The starting design was a helical minibinder of 94 residues, set against a family 2 glycosyl transferase from Thermaceae.

Target: MSEPLATVLIPAYNEEATIAQVVEAVKPAGFPVVVVDDGSSDRTAERAAAAGARVVRLPVNRGKGGAYAAGLAEVVSPYVILLDADLTGLKPEHLRVLLDPLLEGEADMTVGVFRGGRWLSDIGNRITPQLSGQRALARDRLRELPGLAQARYDVELKLTRYARSRGWRVRYVPLEGVGQRLKEEKRGLLAGLAHRLRMYLQILRYALRPKA

Starting design: SSEELNETLQDIVQLLVRIQRALARDQPPALAEHRRSLKPLAERARRLDSSLPELYRNLDYLANVDPSDDDFDDEEFADALANAMRLIAEYFLQ

Co-folded model of the target and the binder:
């Protein structure tokens, strides 16, 4: 049996509501799916396994960097596709959008940016794509990130900075119709907060722009 | 130096965004970690320029409030986050 080209790696902490649908959405792409249960106290691990993922259970929360490090031990493919556990609107073609530029030699890492799915979208991902958890890269490139296991919740930023320092070709790709689940009972407050922050971030971008 | 302050304030902006995302996505361990990281940056900014007391008041609240307290106020937390971002934006507009 041929070795898989890529493995989907999904860190999860208390995502019982969404993890099964994320695994189910990507399984038709034919890549192995590894879910790292990062010390969840709910049914995250059980629901990931029932959906057909290989589950790595961590006894305590190690953060996203720790989860990536643990999950990499289960990756034998040359590429890894990183996805968050709380995505909405995910489809198998989004994996090809992330992977194909690597296979075509046009990028060393891809970073997914949400597009469409407006009412459930994480607006922060559109403004700060360097924090996106949707990425693809060679397994060995992720493994070489210094301090991956200790990066915890700033691993995306560290990976972005490392890629820059190493001169990697980073390509930002649109994930049409993909978003992330927001907390239902605080939706109005959270939407208002996101709007206010977006306004000030745009002002900051203007104030910090390079001058001719 | 003002260059060190500007860098520190930009690092704080990145943390404020990560705090908002962790809050919106209901990720308590990430939220707690980002709030802990805020403390030393706020202290450094204060040492570099003590003339922004309203900013530091908001940052201190964000870093030190206990979200598990019965009287935790989500609107107050959101306002502190937005106020901190506004004050930093106003600083750079000058």

All structures and binding effects described here were predicted, not measured.

The binder's first and fourth helices lay along a largely hydrophobic target helix, from L189 to L208. Binder R25 reached the target's acidic loop residues D84 and D86, while the binder's second helix rested on target R152 and Y153. Each trial was compared with the baseline, the best design up to that point.

## Trial 1: Position 33

Changing E to D at position 33 was predicted to be strongly beneficial. Both acids formed a salt bridge with target R152 and touched Y153, but glutamate also approached the negatively charged target D154. The shorter aspartate probably relieved that repulsion, and D154 now paired with binder R18. This became the baseline.

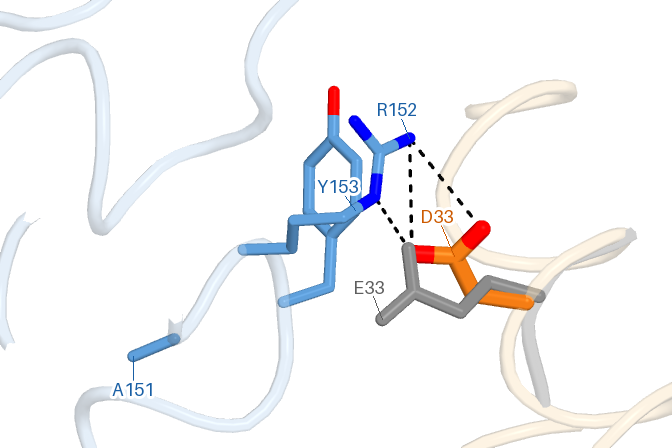
E (gray) to D (orange) at position 33, with target R152 and Y153 in blue. Each close-up shows one of several predicted models, with close polar atoms joined by dashes; the description keeps to bonds found in a majority of the models.

## Trial 2: Position 20

The substitution of Q to F at position 20 was expected to help, and was carried forward. Glutamine had rested on target L193 and L197. The ring kept both and added I123 and A194, plausibly filling a hydrophobic patch better than a polar amide could.

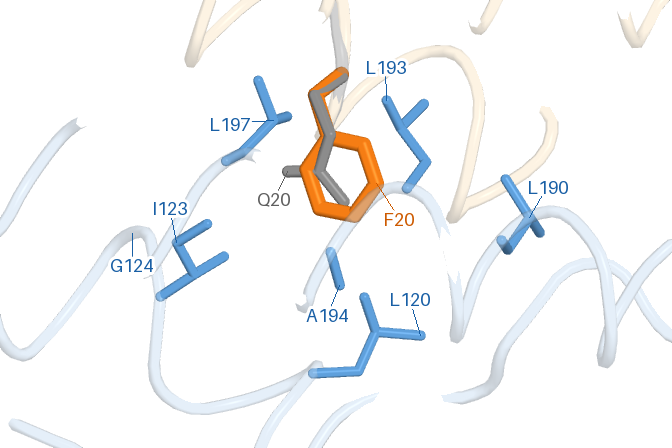
Q to F at position 20, among target I123, L193, A194 and L197.

## Trial 3: Position 20

Going from F to Y at position 20 was predicted to be neutral. Tyrosine retained target L193, A194 and L197 but lost I123, suggesting that the patch tolerated a hydroxyl without profiting from it. Phenylalanine stayed.

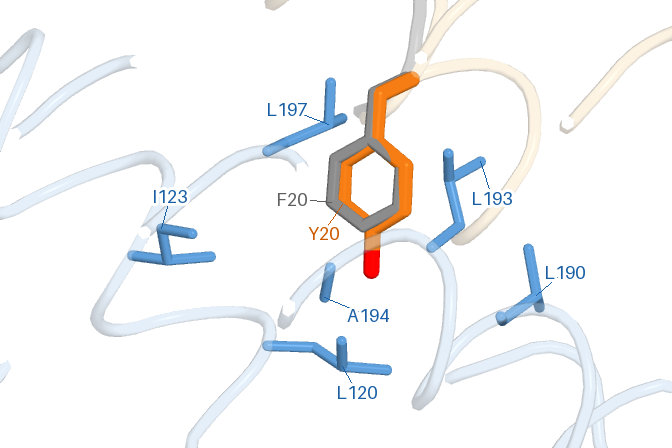
F to Y at position 20, beside target I123, L193, A194 and L197.

## Trial 4: Position 33

With D to L at position 33, the design was expected to be a much weaker binder. Leucine, having no charge, lost the salt bridge to target R152 and only grazed Y153. Binder R18 also parted from target D154, so the disturbance seemed to spread.

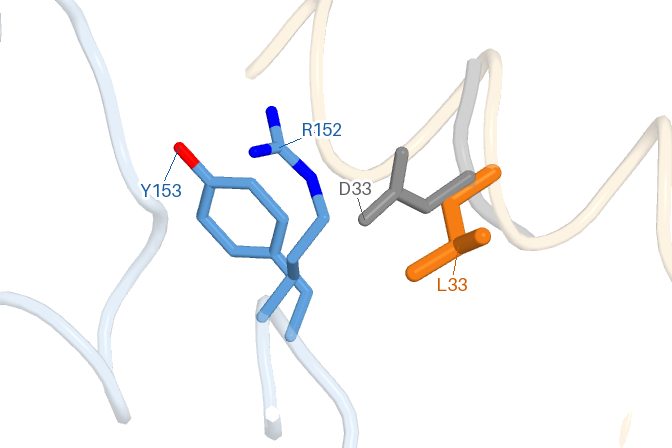
D to L at position 33, with target R152 and Y153.

## Trial 5: Position 25

Switching R to E at position 25 was predicted to be strongly deleterious. Arginine had bridged target D84 and D86. Glutamate hydrogen-bonded to target Q180 but put a negative charge beside D86, presumably turning attraction into repulsion.

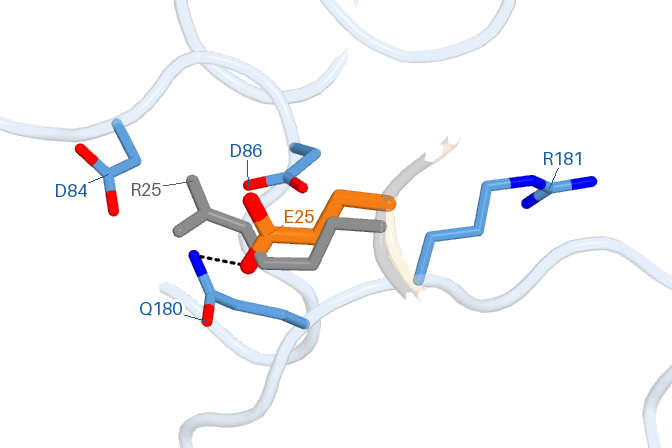
R to E at position 25, near target D84, D86 and Q180.

## Trial 6: Position 14

Changing Q to S at position 14 was expected to make little difference, and the baseline stood. Serine gave up a hydrogen bond to target Q130 and scarcely reached L157. That bond was apparently dispensable, as polar contacts often are when water can replace them.

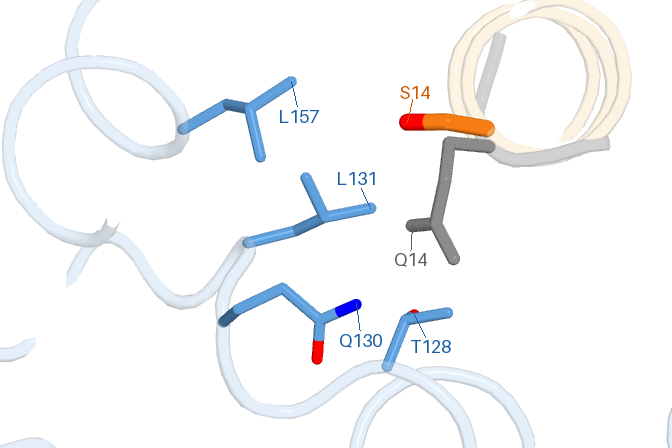
Q to S at position 14, with target Q130 and L157.

## Trial 7: Position 29

The substitution of P to Y at position 29 was expected to hurt badly. Either residue lay against target Y13, N61 and Y153, so the contacts did not explain the result. Proline's rigidity may have helped shape the start of the binder's second helix.

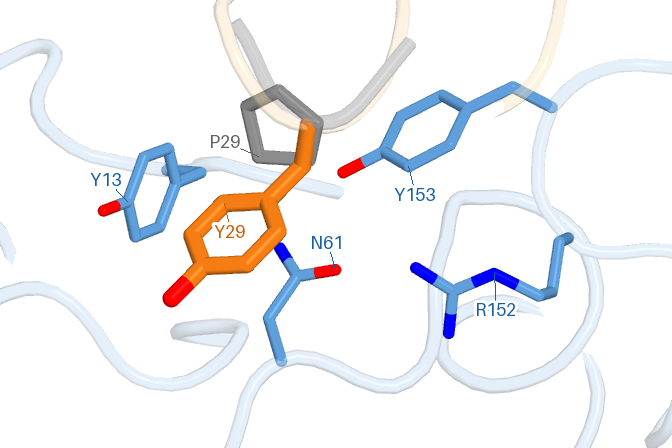
P to Y at position 29, beside target Y13, N61 and Y153.

## Trial 8: Positions 20, 30 and 79

Together, F to M at position 20, A to T at position 30 and D to T at position 79 were predicted to be highly deleterious. The original residues had met the target's hydrophobic patch, Y153 and R196, respectively. The variant could not be placed reliably on the target, leaving its contacts unknown and the blame unassigned.

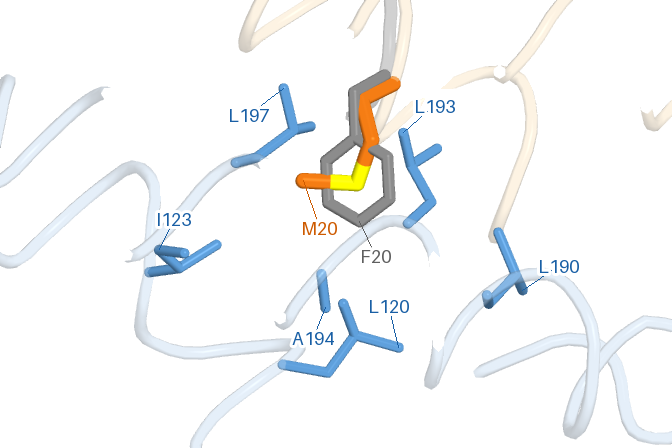
F to M at position 20, with target I123, L193 and L197.

## Trial 9: Position 92

A design with F to D at position 92 was expected to be a weaker binder. The ring had covered target L204 and L208, whereas aspartate touched L204 and A207. A small, charged group was probably a poor partner for this oily surface.

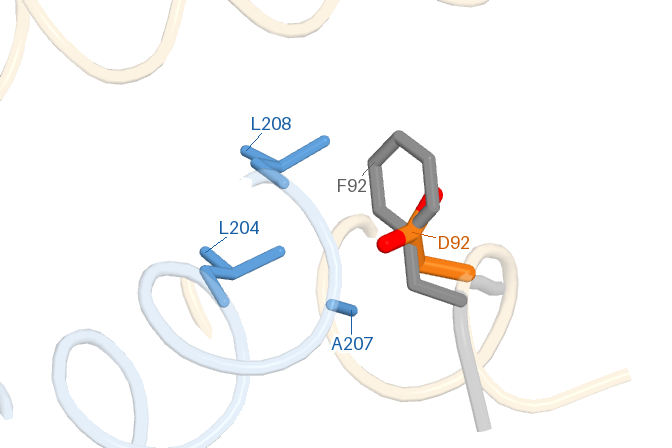
F to D at position 92, near target L204, A207 and L208.

## Trial 10: Positions 14, 20 and 81

Combining Q to Y at position 14, F to W at position 20 and L to V at position 81 was expected to hurt. Tyrosine traded the hydrogen bond to target Q130 for broader packing. Tryptophan gained target L190 but lost A194 and L197, and valine nearly let go of L193. The losses may have outweighed the gains, though no substitution was tested alone.

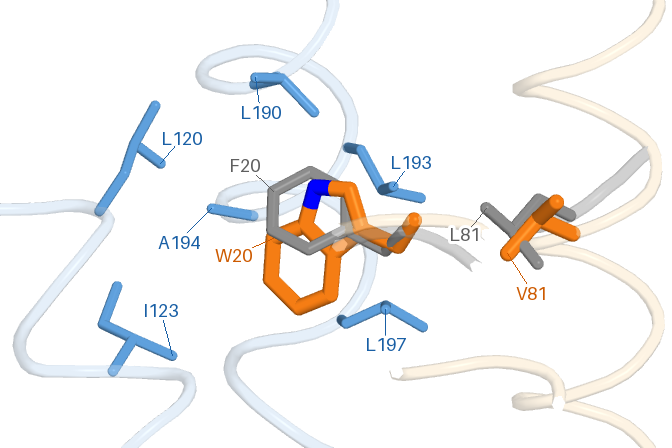
F to W at position 20 and L to V at position 81, with target I123, L190, L193 and L197.

## Trial 11: Position 85

Changing M to F at position 85 was predicted to be strongly deleterious. Both side chains met target L197, Y200 and L201, so no lost partner accounted for it. Flexible methionine perhaps fitted where a rigid ring could not.

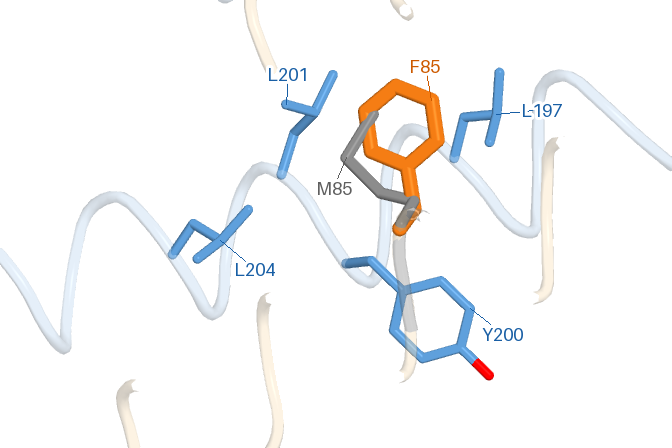
M to F at position 85, among target L197, Y200 and L201.

## Trial 12: Position 25

The substitution of R to K at position 25 was expected to hurt considerably. Lysine still bridged target D84 and D86 but no longer lay against Q180, and binder D74 lost its packing with target K186. Positive charge alone seemed insufficient, perhaps because the site suited arginine's longer reach and flat guanidinium group.

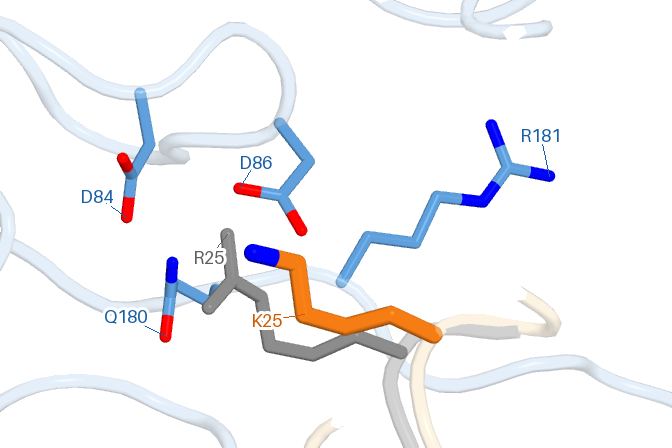
R to K at position 25, beside target D84, D86 and Q180.

## Trial 13: Positions 33, 82 and 93

With D to I at position 33, A to L at position 82 and L to V at position 93, the design was expected to be a far weaker binder. Leucine extended its contacts beyond target R196, but valine drew back from I203, and isoleucine lost R152 and Y153. That last loss echoed trial 4, making it a plausible but unproven cause.

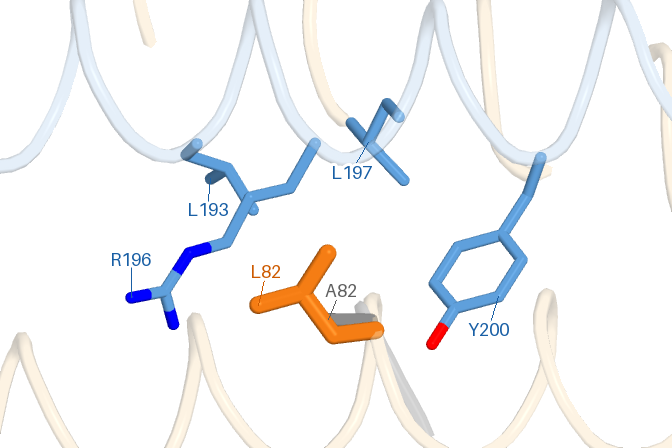
A to L at position 82, with the old binder overlaid on the new pose beside target L193, R196, L197 and Y200.

## Trial 14: Positions 25, 37 and 93

The combination of R to K at position 25, S to Q at position 37 and L to A at position 93 was predicted to be highly deleterious. Glutamine added a hydrogen bond to target D154, while lysine again lost Q180 and alanine only brushed I203. Given trial 12, the lysine might have sufficed to cause the decline.

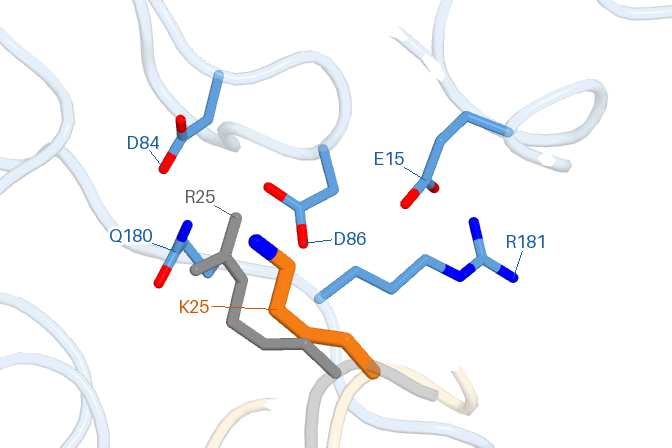
R to K at position 25, with target E15, D84, D86 and Q180.

## Trial 15: Positions 15, 18 and 23

Jointly, L to Y at position 15, R to L at position 18 and L to W at position 23 were predicted to be beneficial, and all entered the baseline. Position 15, previously without a lasting contact, now hydrogen-bonded to target D154 and leaned on L157. Binder L18 kept target L131 but gave up the salt bridge to D154, while tryptophan spread from target L190 onto L193. Tyrosine appeared to take over as the partner of D154, though individual contributions could not be separated.

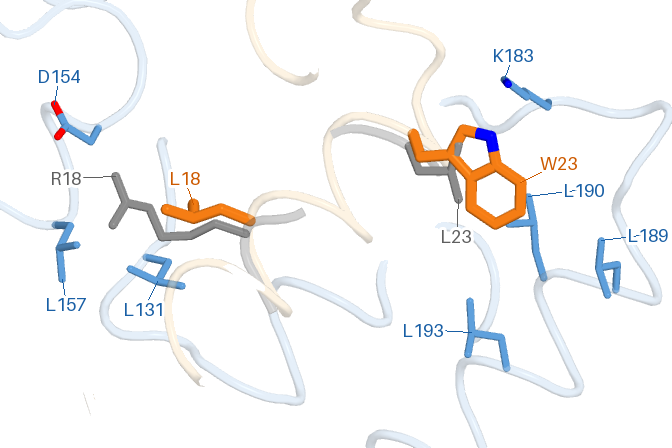
L to W at position 23 and R to L at position 18, with target L131, D154, L190 and L193.

## Trial 16: Position 25

On this baseline, R to K at position 25 was expected to give a weaker binder. Once more, the salt bridges to target D84 and D86 survived while the Q180 contact disappeared, supporting a role for arginine's shape. Arginine was retained.

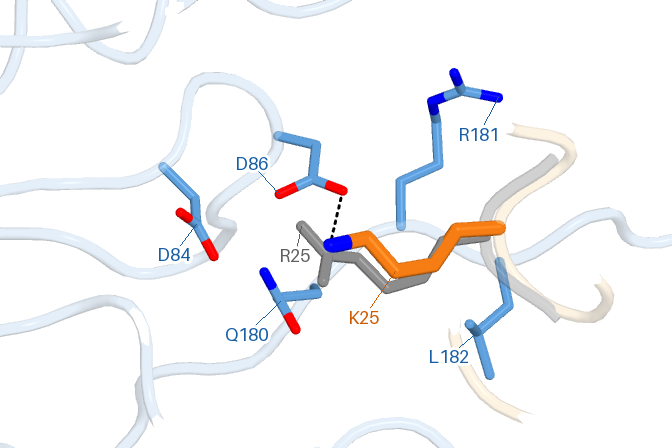
R to K at position 25, near target D84, D86, Q180 and L182.

## The resulting design

The best design overall came from trial 15 and was expected to be a much stronger binder than the start. It differed by carrying Y15, L18, F20, W23 and D33.

Final design: SSEELNETLQDIVQYLVLIFRAWARDQPPALADHRRSLKPLAERARRLDSSLPELYRNLDYLANVDPSDDDFDDEEFADALANAMRLIAEYFLQ

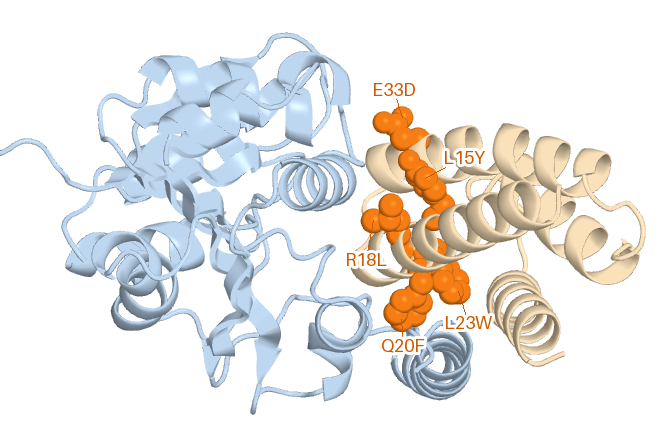
The whole final complex, with the target pale blue, the binder pale orange and side chains that differ from the start as orange spheres.

Against the target's hydrophobic helix, the predictions favored nonpolar side chains of the right shape: phenylalanine at binder position 20 (tyrosine did about as well), methionine rather than phenylalanine at 85, and phenylalanine rather than an acid at 92. Binder Y15, L18 and W23 were supported only as a set.

Against the target's loops, they favored arginine at binder position 25 for target D84, D86 and Q180, proline over tyrosine at binder position 29, and aspartate at 33, which reached target R152 while staying clear of D154. The choices to avoid there were lysine or glutamate at 25, and a longer acid or a hydrophobic side chain at 33.